The binder covered a patch of helix and loop on a helicase associated domain protein from Streptomyces. The helices offered a largely nonpolar surface, rich in alanine and bordered by polar and charged side chains, while a neighbouring loop presented a proline. The binder was a nanobody of 115 residues.

Target sequence (possibly a single domain of the protein): MSLTHCPKTEKSHAEARKGGSPAFERGLAALAQYKARTGSVGPVSRSHIEVLPDGTQVRLGVFLSNSKSRRAKLSTDKLQQLAAVGLDWAS

Starting nanobody: QVQLQESGGGLVQPGGSLRLSCAASGSIAGMIFMGWYRQPPGKQREWVATIDSKGNTMYADSVKGRFAISRDNAKNTVYLQMNDLKPEDTAVYYCNAFRRGRFSWGQGTQVTVSS

Predicted structure:
């Protein structure tokens, strides 16, 4: 088991998948849930974990940090979805 | 973009029950989740309950055990059963749906709990 490395690396998968990657979908769902619960898309602690209704634990803070730092590599569709939830850096 | 319309609000005495409905203009089967929110007088909108596409639910602590969210995909409707209502439950109740980065909101239905 490989948790000796930084858990926030997105290198795990999904980036190459067309539009509907499971990791992106979970991150987007977690962000939307966070906004709905709190009224805001930020600030979100980098260590924050958002639990979805099915029990899935999403590292939302890591998802947001990685998405922002790599935004130039995100598809237009993914950027539009992030912007629609309210992330100003995605527009 | 789906349109949502709430109904079932009204005036009820403390301890009473109401069932809110949220009818969608299209299929809700593709919604990642749907939920209920409320805006008490003079306060910010607050989350009440969420149901995902598989029927898993979450509730705000203030309503756990009293409120139940459910969905009927055949009728494209989400419900909020509210039992043991209290004056602090007085609010405009909104439903929403989330899909592909966008929320759709209903117009709201007023619930007033007062003797």
């Amino acid at each position: 088991m490989s948790l000796t490395h930084c858990p926030k690396t997105e290198k795990s998968h999904a980036e190459a998948r067309k539009g509907g990657s499971p990791a992106f979908e979970r991150g987007l769902a977690a962000l939307a849930q966070y906004k709905a619960r709190t009224g805001s898309v930020g600030p979100v602690s980098r260590s924050h974990i958002e639990v979805l209704p099915d029990g899935t634990q999403v590292r939302l803070g890591v998802f947001l940090s990685n998405s922002k730092s790599r935004r130039a590599k995100l598809s237009t569709d993914k950027l539009q979805q992030l912007a629609a939830v309210g992330l100003d850096w995605a527009s | 973009q789906v349109q949502l319309q709430e109904s079932g609000g009204g005036l009820v005495q403390p301890g009473g029950s109401l069932r809110l409905s949220c009818a969608a203009s299209g299929s809700i089967a593709g919604m990642i989740f749907m939920g209920w929110y409320r805006q008490p007088p003079g306060k910010q909108r607050e989350w009440v309950a969420t149901i995902d596409s598989k029927g898993n639910t979450m509730y705000a602590d203030s309503v756990k055990g009293r409120f139940a969210i459910s969905r009927d995909n055949a009728k494209n409707t989400v419900y909020l059963q509210m039992n043991d209502l209290k004056p602090e439950d007085t609010a405009v109740y909104y439903c929403n749906a989330f899909r592909r980065g966008r929320f759709s909101w209903g117009q709201g239905t007023q619930v007033t709990v007062s003797s």

All structures, and all gains or losses in binding, came from computation and were not checked by experiment. Residues are numbered sequentially along each chain, not by an antibody convention. Each mutant was made from, and compared with, the best design so far, called the reference.

## Position 101: leucine

Leucine in place of Gly101, in the binder's CDR3, was predicted to weaken binding. The glycine backbone had formed a hydrogen bond with the backbone of target Val85, whereas the mutant could not be placed reliably on the target. Glycine can adopt conformations that other residues find costly, and this bond may have depended on one.

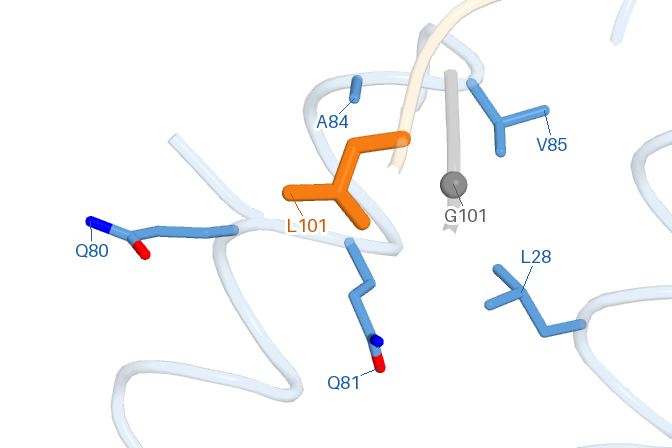
Leucine (orange) in place of binder Gly101 (gray), with target residues in blue, including Gln81, Ala84 and Val85. Only one of the repeated predictions is pictured each time, with dashes for its possible hydrogen bonds; the text goes by what most predictions agree on, which may be fewer bonds.

## Position 30: serine

Serine in place of Gly30, in CDR1, left predicted affinity essentially unchanged. Neither residue made lasting contact with the target. Binder Arg100 gained a contact with target Gln81 without evident benefit, and the mutation was not kept.

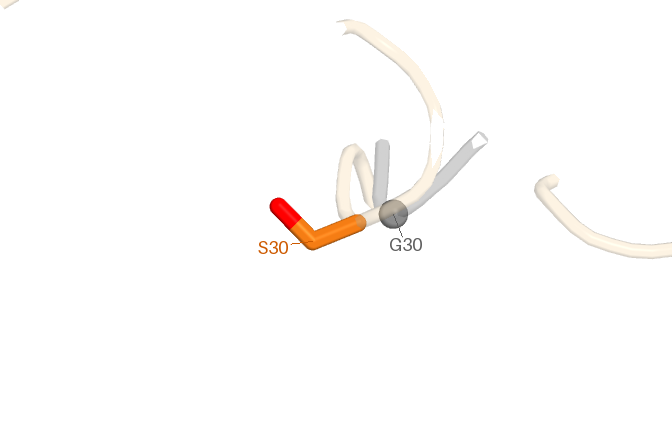
Serine in place of binder Gly30, with no target residue near enough to draw.

## Position 50: methionine

With methionine in place of Thr50, in CDR2, predicted affinity fell sharply. Threonine had only grazed target Pro53, and the mutant had no dependable bound model. The longer side chain may have lacked room, but so slight an original contact did not itself explain the loss.

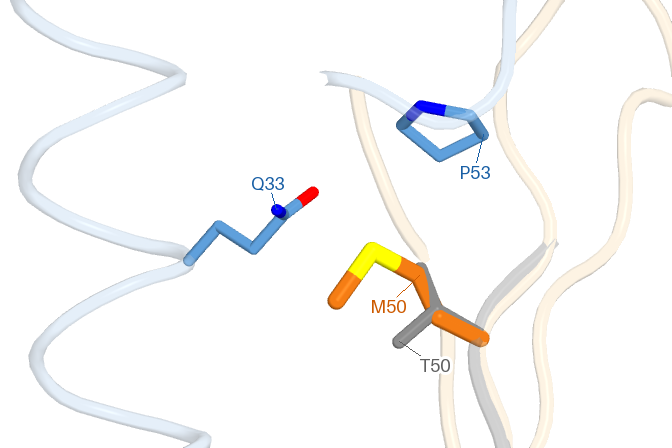
Methionine in place of binder Thr50, overlaid on the reference pose near target Gln33 and Pro53.

## Position 52: glycine

Glycine in place of Asp52, also in CDR2, was predicted to destabilize the complex. Aspartate had rested against target Pro53, and without it the binder's placement became uncertain. Removing the side chain probably sacrificed that contact and may have loosened the loop.

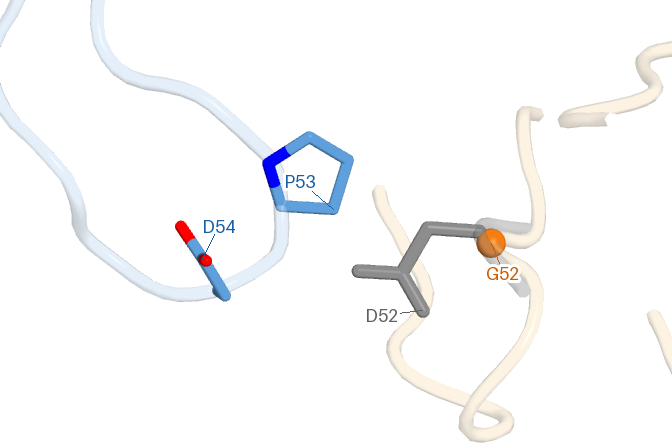
Glycine in place of binder Asp52, overlaid on the reference pose near target Pro53 and Asp54.

## Position 52: threonine

Threonine in place of Asp52 was predicted to weaken binding greatly. No convincing arrangement emerged to show whether the contact with target Pro53 survived. Threonine is polar and similar in size to aspartate, but uncharged and branched nearer the backbone, so shape or charge may have mattered.

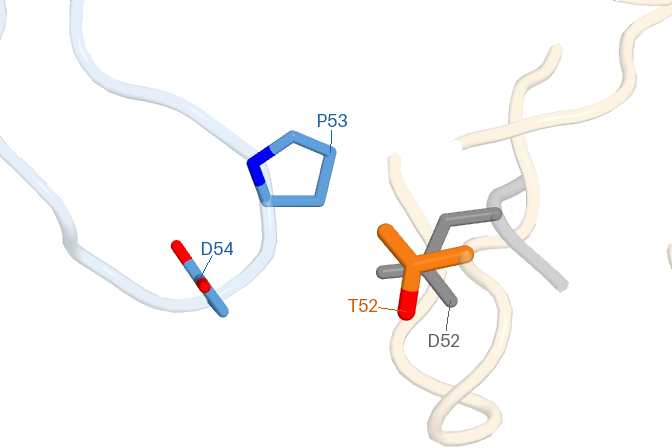
Threonine in place of binder Asp52, beside target Pro53 and Asp54.

## Position 52: glutamate

Predicted affinity fell steeply with glutamate in place of Asp52. The mutant's contacts could not be assigned, but keeping the negative charge was evidently insufficient. The extra methylene may have spoiled the fit against target Pro53 or brought the charge too near target Asp54.

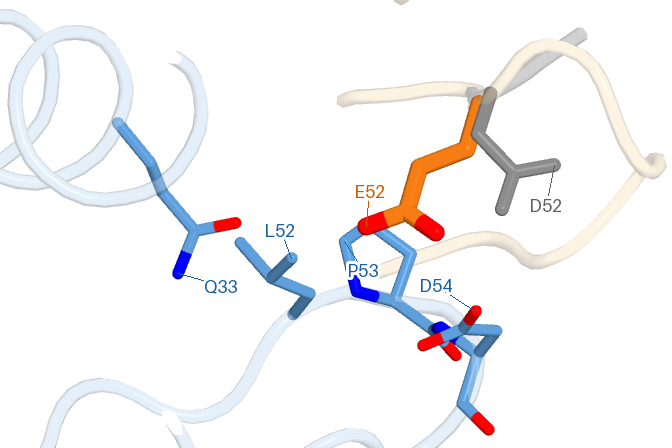
Glutamate in place of binder Asp52, overlaid on the reference pose near target Gln33, Leu52, Pro53 and Asp54.

## Position 98: lysine

Lysine in place of Phe98, in CDR3, was predicted to destabilize the complex severely. The ring had lain against target Leu28, Ala32 and Val85, and the mutant found no well-defined position. These nonpolar side chains would offer a buried charge little compensation for its lost water, a likely reason for the result.

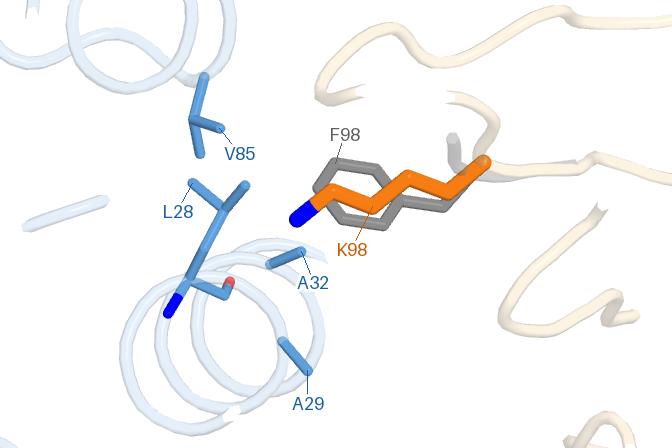
Lysine in place of binder Phe98, overlaid on the reference pose near target Leu28, Ala29, Ala32 and Val85.

## Position 52: leucine

Leucine in place of Asp52 caused a large fall in predicted affinity. A nonpolar side chain might seem suited to target Pro53, yet no trustworthy complex was obtained. Since glycine, threonine and glutamate had also fared worse, aspartate's combination of short reach and charge may have supported the shape of CDR2.

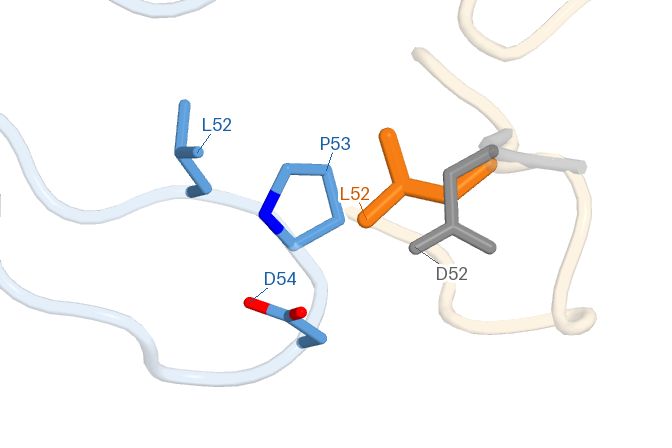
Leucine in place of binder Asp52, overlaid on the reference pose near target Leu52, Pro53 and Asp54.

## Position 33: tyrosine

Tyrosine in place of Phe33, in CDR1, was predicted to weaken binding. Phenylalanine had contacted target Ala29, Ala32 and Gln33; tyrosine kept Ala29 but exchanged the others for Pro53. Binder Met58 also reached target Val51, and binder Phe103 reached target Lys35. These gains did not compensate, perhaps because the added hydroxyl fitted poorly between helix and loop.

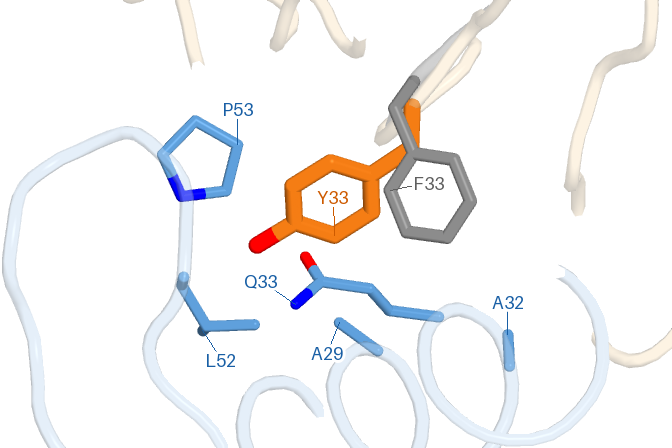
Tyrosine in place of binder Phe33, beside target Ala29, Ala32, Gln33, Leu52 and Pro53.

## Position 56: proline

Proline in place of Asn56, in CDR2, was predicted to destabilize the complex greatly. Asparagine had leaned on target Pro53 and Asp54, while the mutant's binding mode remained unresolved. Proline restricts the backbone and lacks an amide hydrogen, so it may have distorted this stretch.

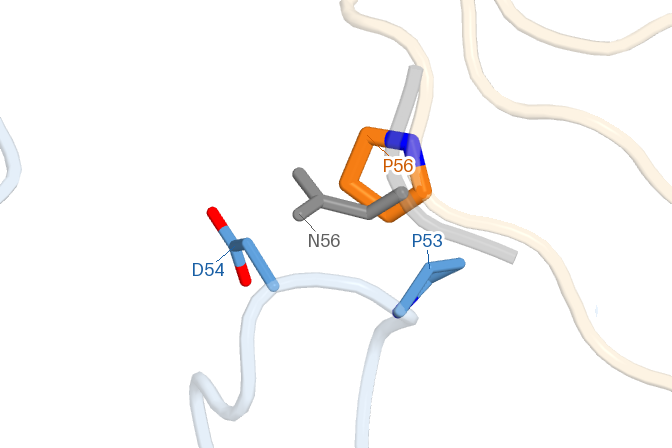
Proline in place of binder Asn56, beside target Pro53 and Asp54.

## Position 57: serine

Serine in place of Thr57, in CDR2, made no appreciable difference to predicted affinity. Both residues merely brushed target Pro53, suggesting that threonine's methyl group contributed little. The starting nanobody remained the reference.

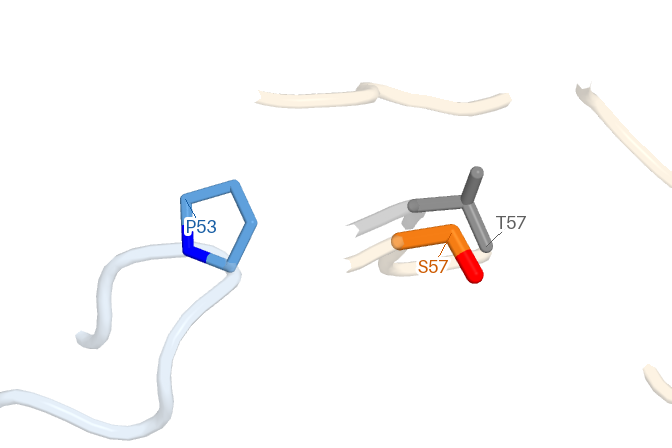
Serine in place of binder Thr57, beside target Pro53.

## Position 33: leucine

Leucine in place of Phe33 was predicted to strengthen binding, and this mutant became the reference. Leucine retained target Ala29 and Gln33, gave up Ala32 and gained Pro53. A smaller, flexible hydrophobic side chain may have fitted between helix and loop better than either aromatic ring. Binder Arg100 also met target Gln81, although that contact had brought no evident benefit in the Ser30 mutant.

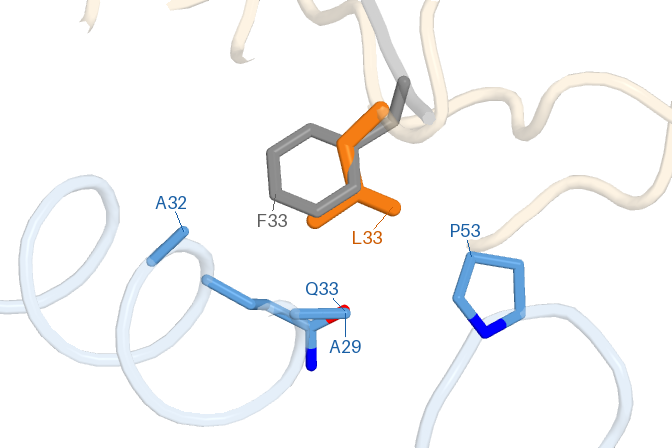
Leucine in place of binder Phe33, beside target Ala29, Ala32, Gln33 and Pro53.

## Position 33: glycine

With glycine in place of Leu33, predicted affinity fell far below that of the new reference. The side chain that had bridged target Ala29, Gln33 and Pro53 was gone, and the binder could no longer be positioned with confidence. The site apparently still needed nonpolar bulk.

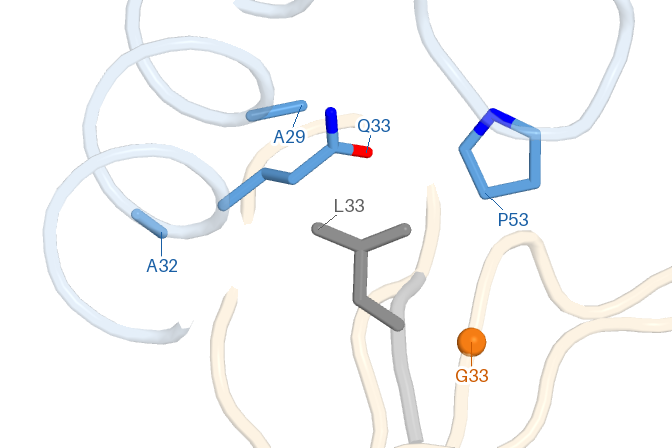
Glycine in place of binder Leu33, beside target Ala29, Ala32, Gln33 and Pro53.

## Position 100: phenylalanine

Phenylalanine in place of Arg100, in CDR3, was predicted to destabilize the complex. Arginine had formed a salt bridge with target Asp77 and lain against Gln81. The neutral ring only skimmed Gln81, and loss of the charge pair was a plausible cause of the decline.

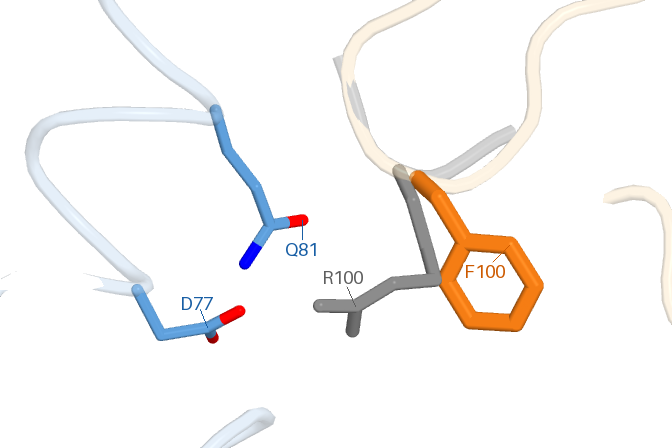
Phenylalanine in place of binder Arg100, beside target Asp77 and Gln81.

## Position 101: tyrosine

Predicted affinity fell with tyrosine in place of Gly101. The ring settled against target Gln81, but the backbone hydrogen bond to target Val85 disappeared. As with leucine here, adding a side chain may have disturbed the close approach that glycine allowed.

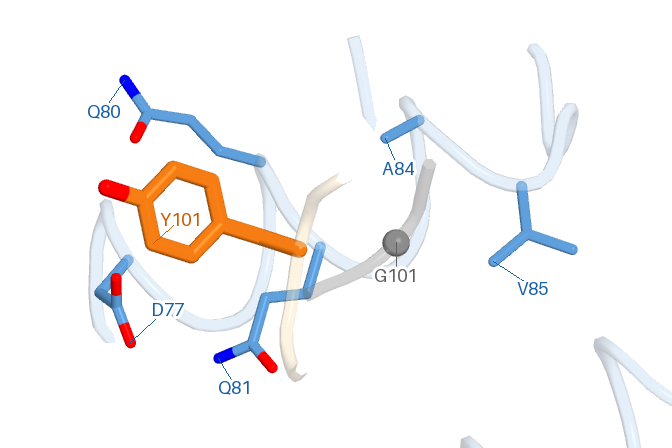
Tyrosine in place of binder Gly101, beside target Asp77, Gln80, Gln81, Ala84 and Val85.

## Position 32: leucine

Leucine in place of Ile32, in CDR1, was predicted to stabilize the complex. Isoleucine had scarcely reached target Ala29, whereas leucine sat against it. The residues are isomers, so the gain probably came from shape, with the branch moved farther from the backbone. Leu32 joined Leu33 in the reference.

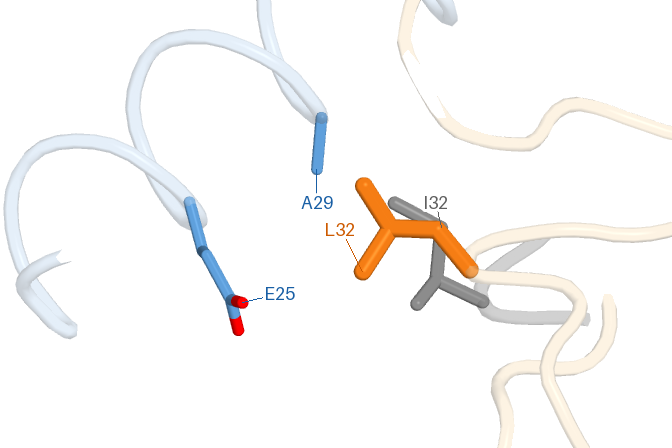
Leucine in place of binder Ile32, beside target Glu25 and Ala29.

## Position 53: arginine

Arginine in place of Ser53, in CDR2, produced a large rise in predicted affinity. Serine had made no persistent contact, but arginine formed a salt bridge with target Glu25. Its long, positive side chain apparently added an interaction without sacrificing an existing one. The mutation was carried forward with both leucines.

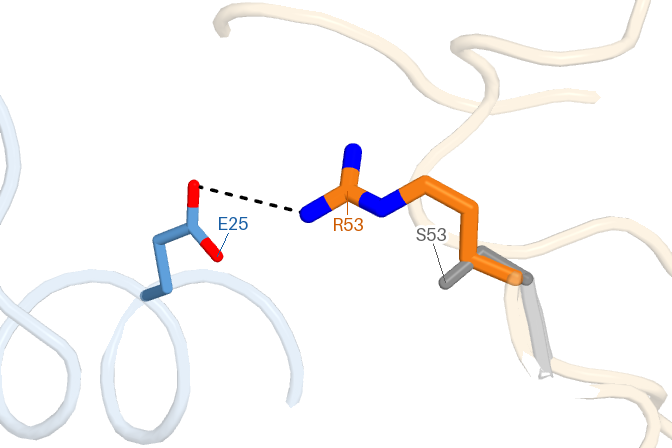
Arginine in place of binder Ser53, beside target Glu25.

## Position 101: tryptophan

Tryptophan in place of Gly101 was predicted to weaken binding severely, and the reference stood. Like tyrosine, it traded the backbone bond to target Val85 for contact with Gln81. Binder Arg100 also lost its salt bridge to target Asp77, binder Leu32 its contact with target Ala29, and framework Arg45 its hydrogen bond to the backbone of target Ala36. Such scattered losses suggested that the bulky ring had shifted the whole nanobody.

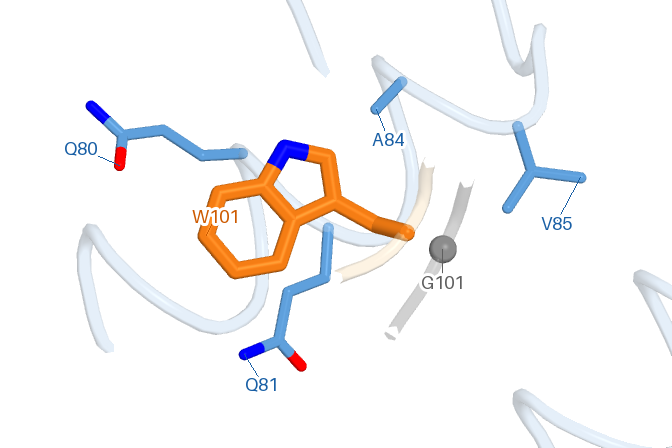
Tryptophan in place of binder Gly101, beside target Gln80, Gln81, Ala84 and Val85.

## The resulting interface

The best design carried leucine in place of Ile32, leucine in place of Phe33 and arginine in place of Ser53. It was predicted to bind far more strongly than the starting nanobody, and its interface was modelled with confidence.

Final nanobody: QVQLQESGGGLVQPGGSLRLSCAASGSIAGMLLMGWYRQPPGKQREWVATIDRKGNTMYADSVKGRFAISRDNAKNTVYLQMNDLKPEDTAVYYCNAFRRGRFSWGQGTQVTVSS

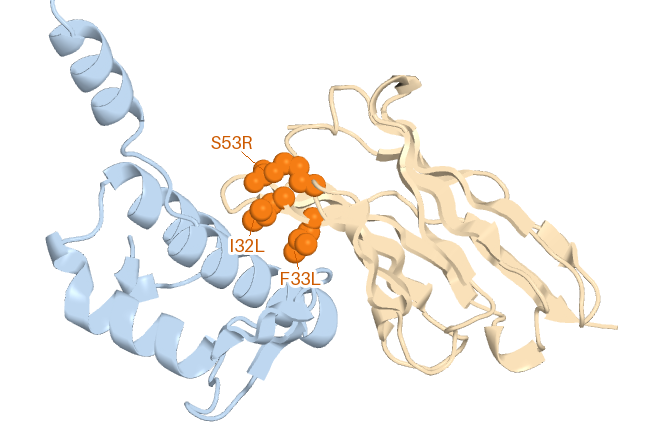
The final complex, with the target pale blue, the binder pale orange and the side chains that differ from the start as orange spheres.

On the target's helices, the predictions favored well-fitted nonpolar side chains. In the final model, binder Leu32 covered target Leu28 and Ala29, binder Leu33 spanned target Ala29 and Pro53, and binder Phe98 lay on target Leu28, Ala32 and Val85. Binder Tyr37, Phe103 and Trp105 gathered around target Ala36, though they were never varied. The target's acidic Glu25 and Asp77 favored long, positive partners, supplied by binder Arg53 and Arg100 respectively.

Around target Pro53, the predictions favored keeping the binder's compact, polar Thr50, Asp52 and Asn56, alongside the untested Met58. Aspartate was preferred to every replacement tried, despite lying near the like charge of target Asp54. Binder position 101 did best as glycine, with its backbone bonded to target Val85.

The binder changes to avoid, by these predictions, were bulk at 101, methionine at 50, substitution at 52, proline at 56, a charge at 98, loss of the positive side chain at 100, and either an aromatic ring or no side chain at 33.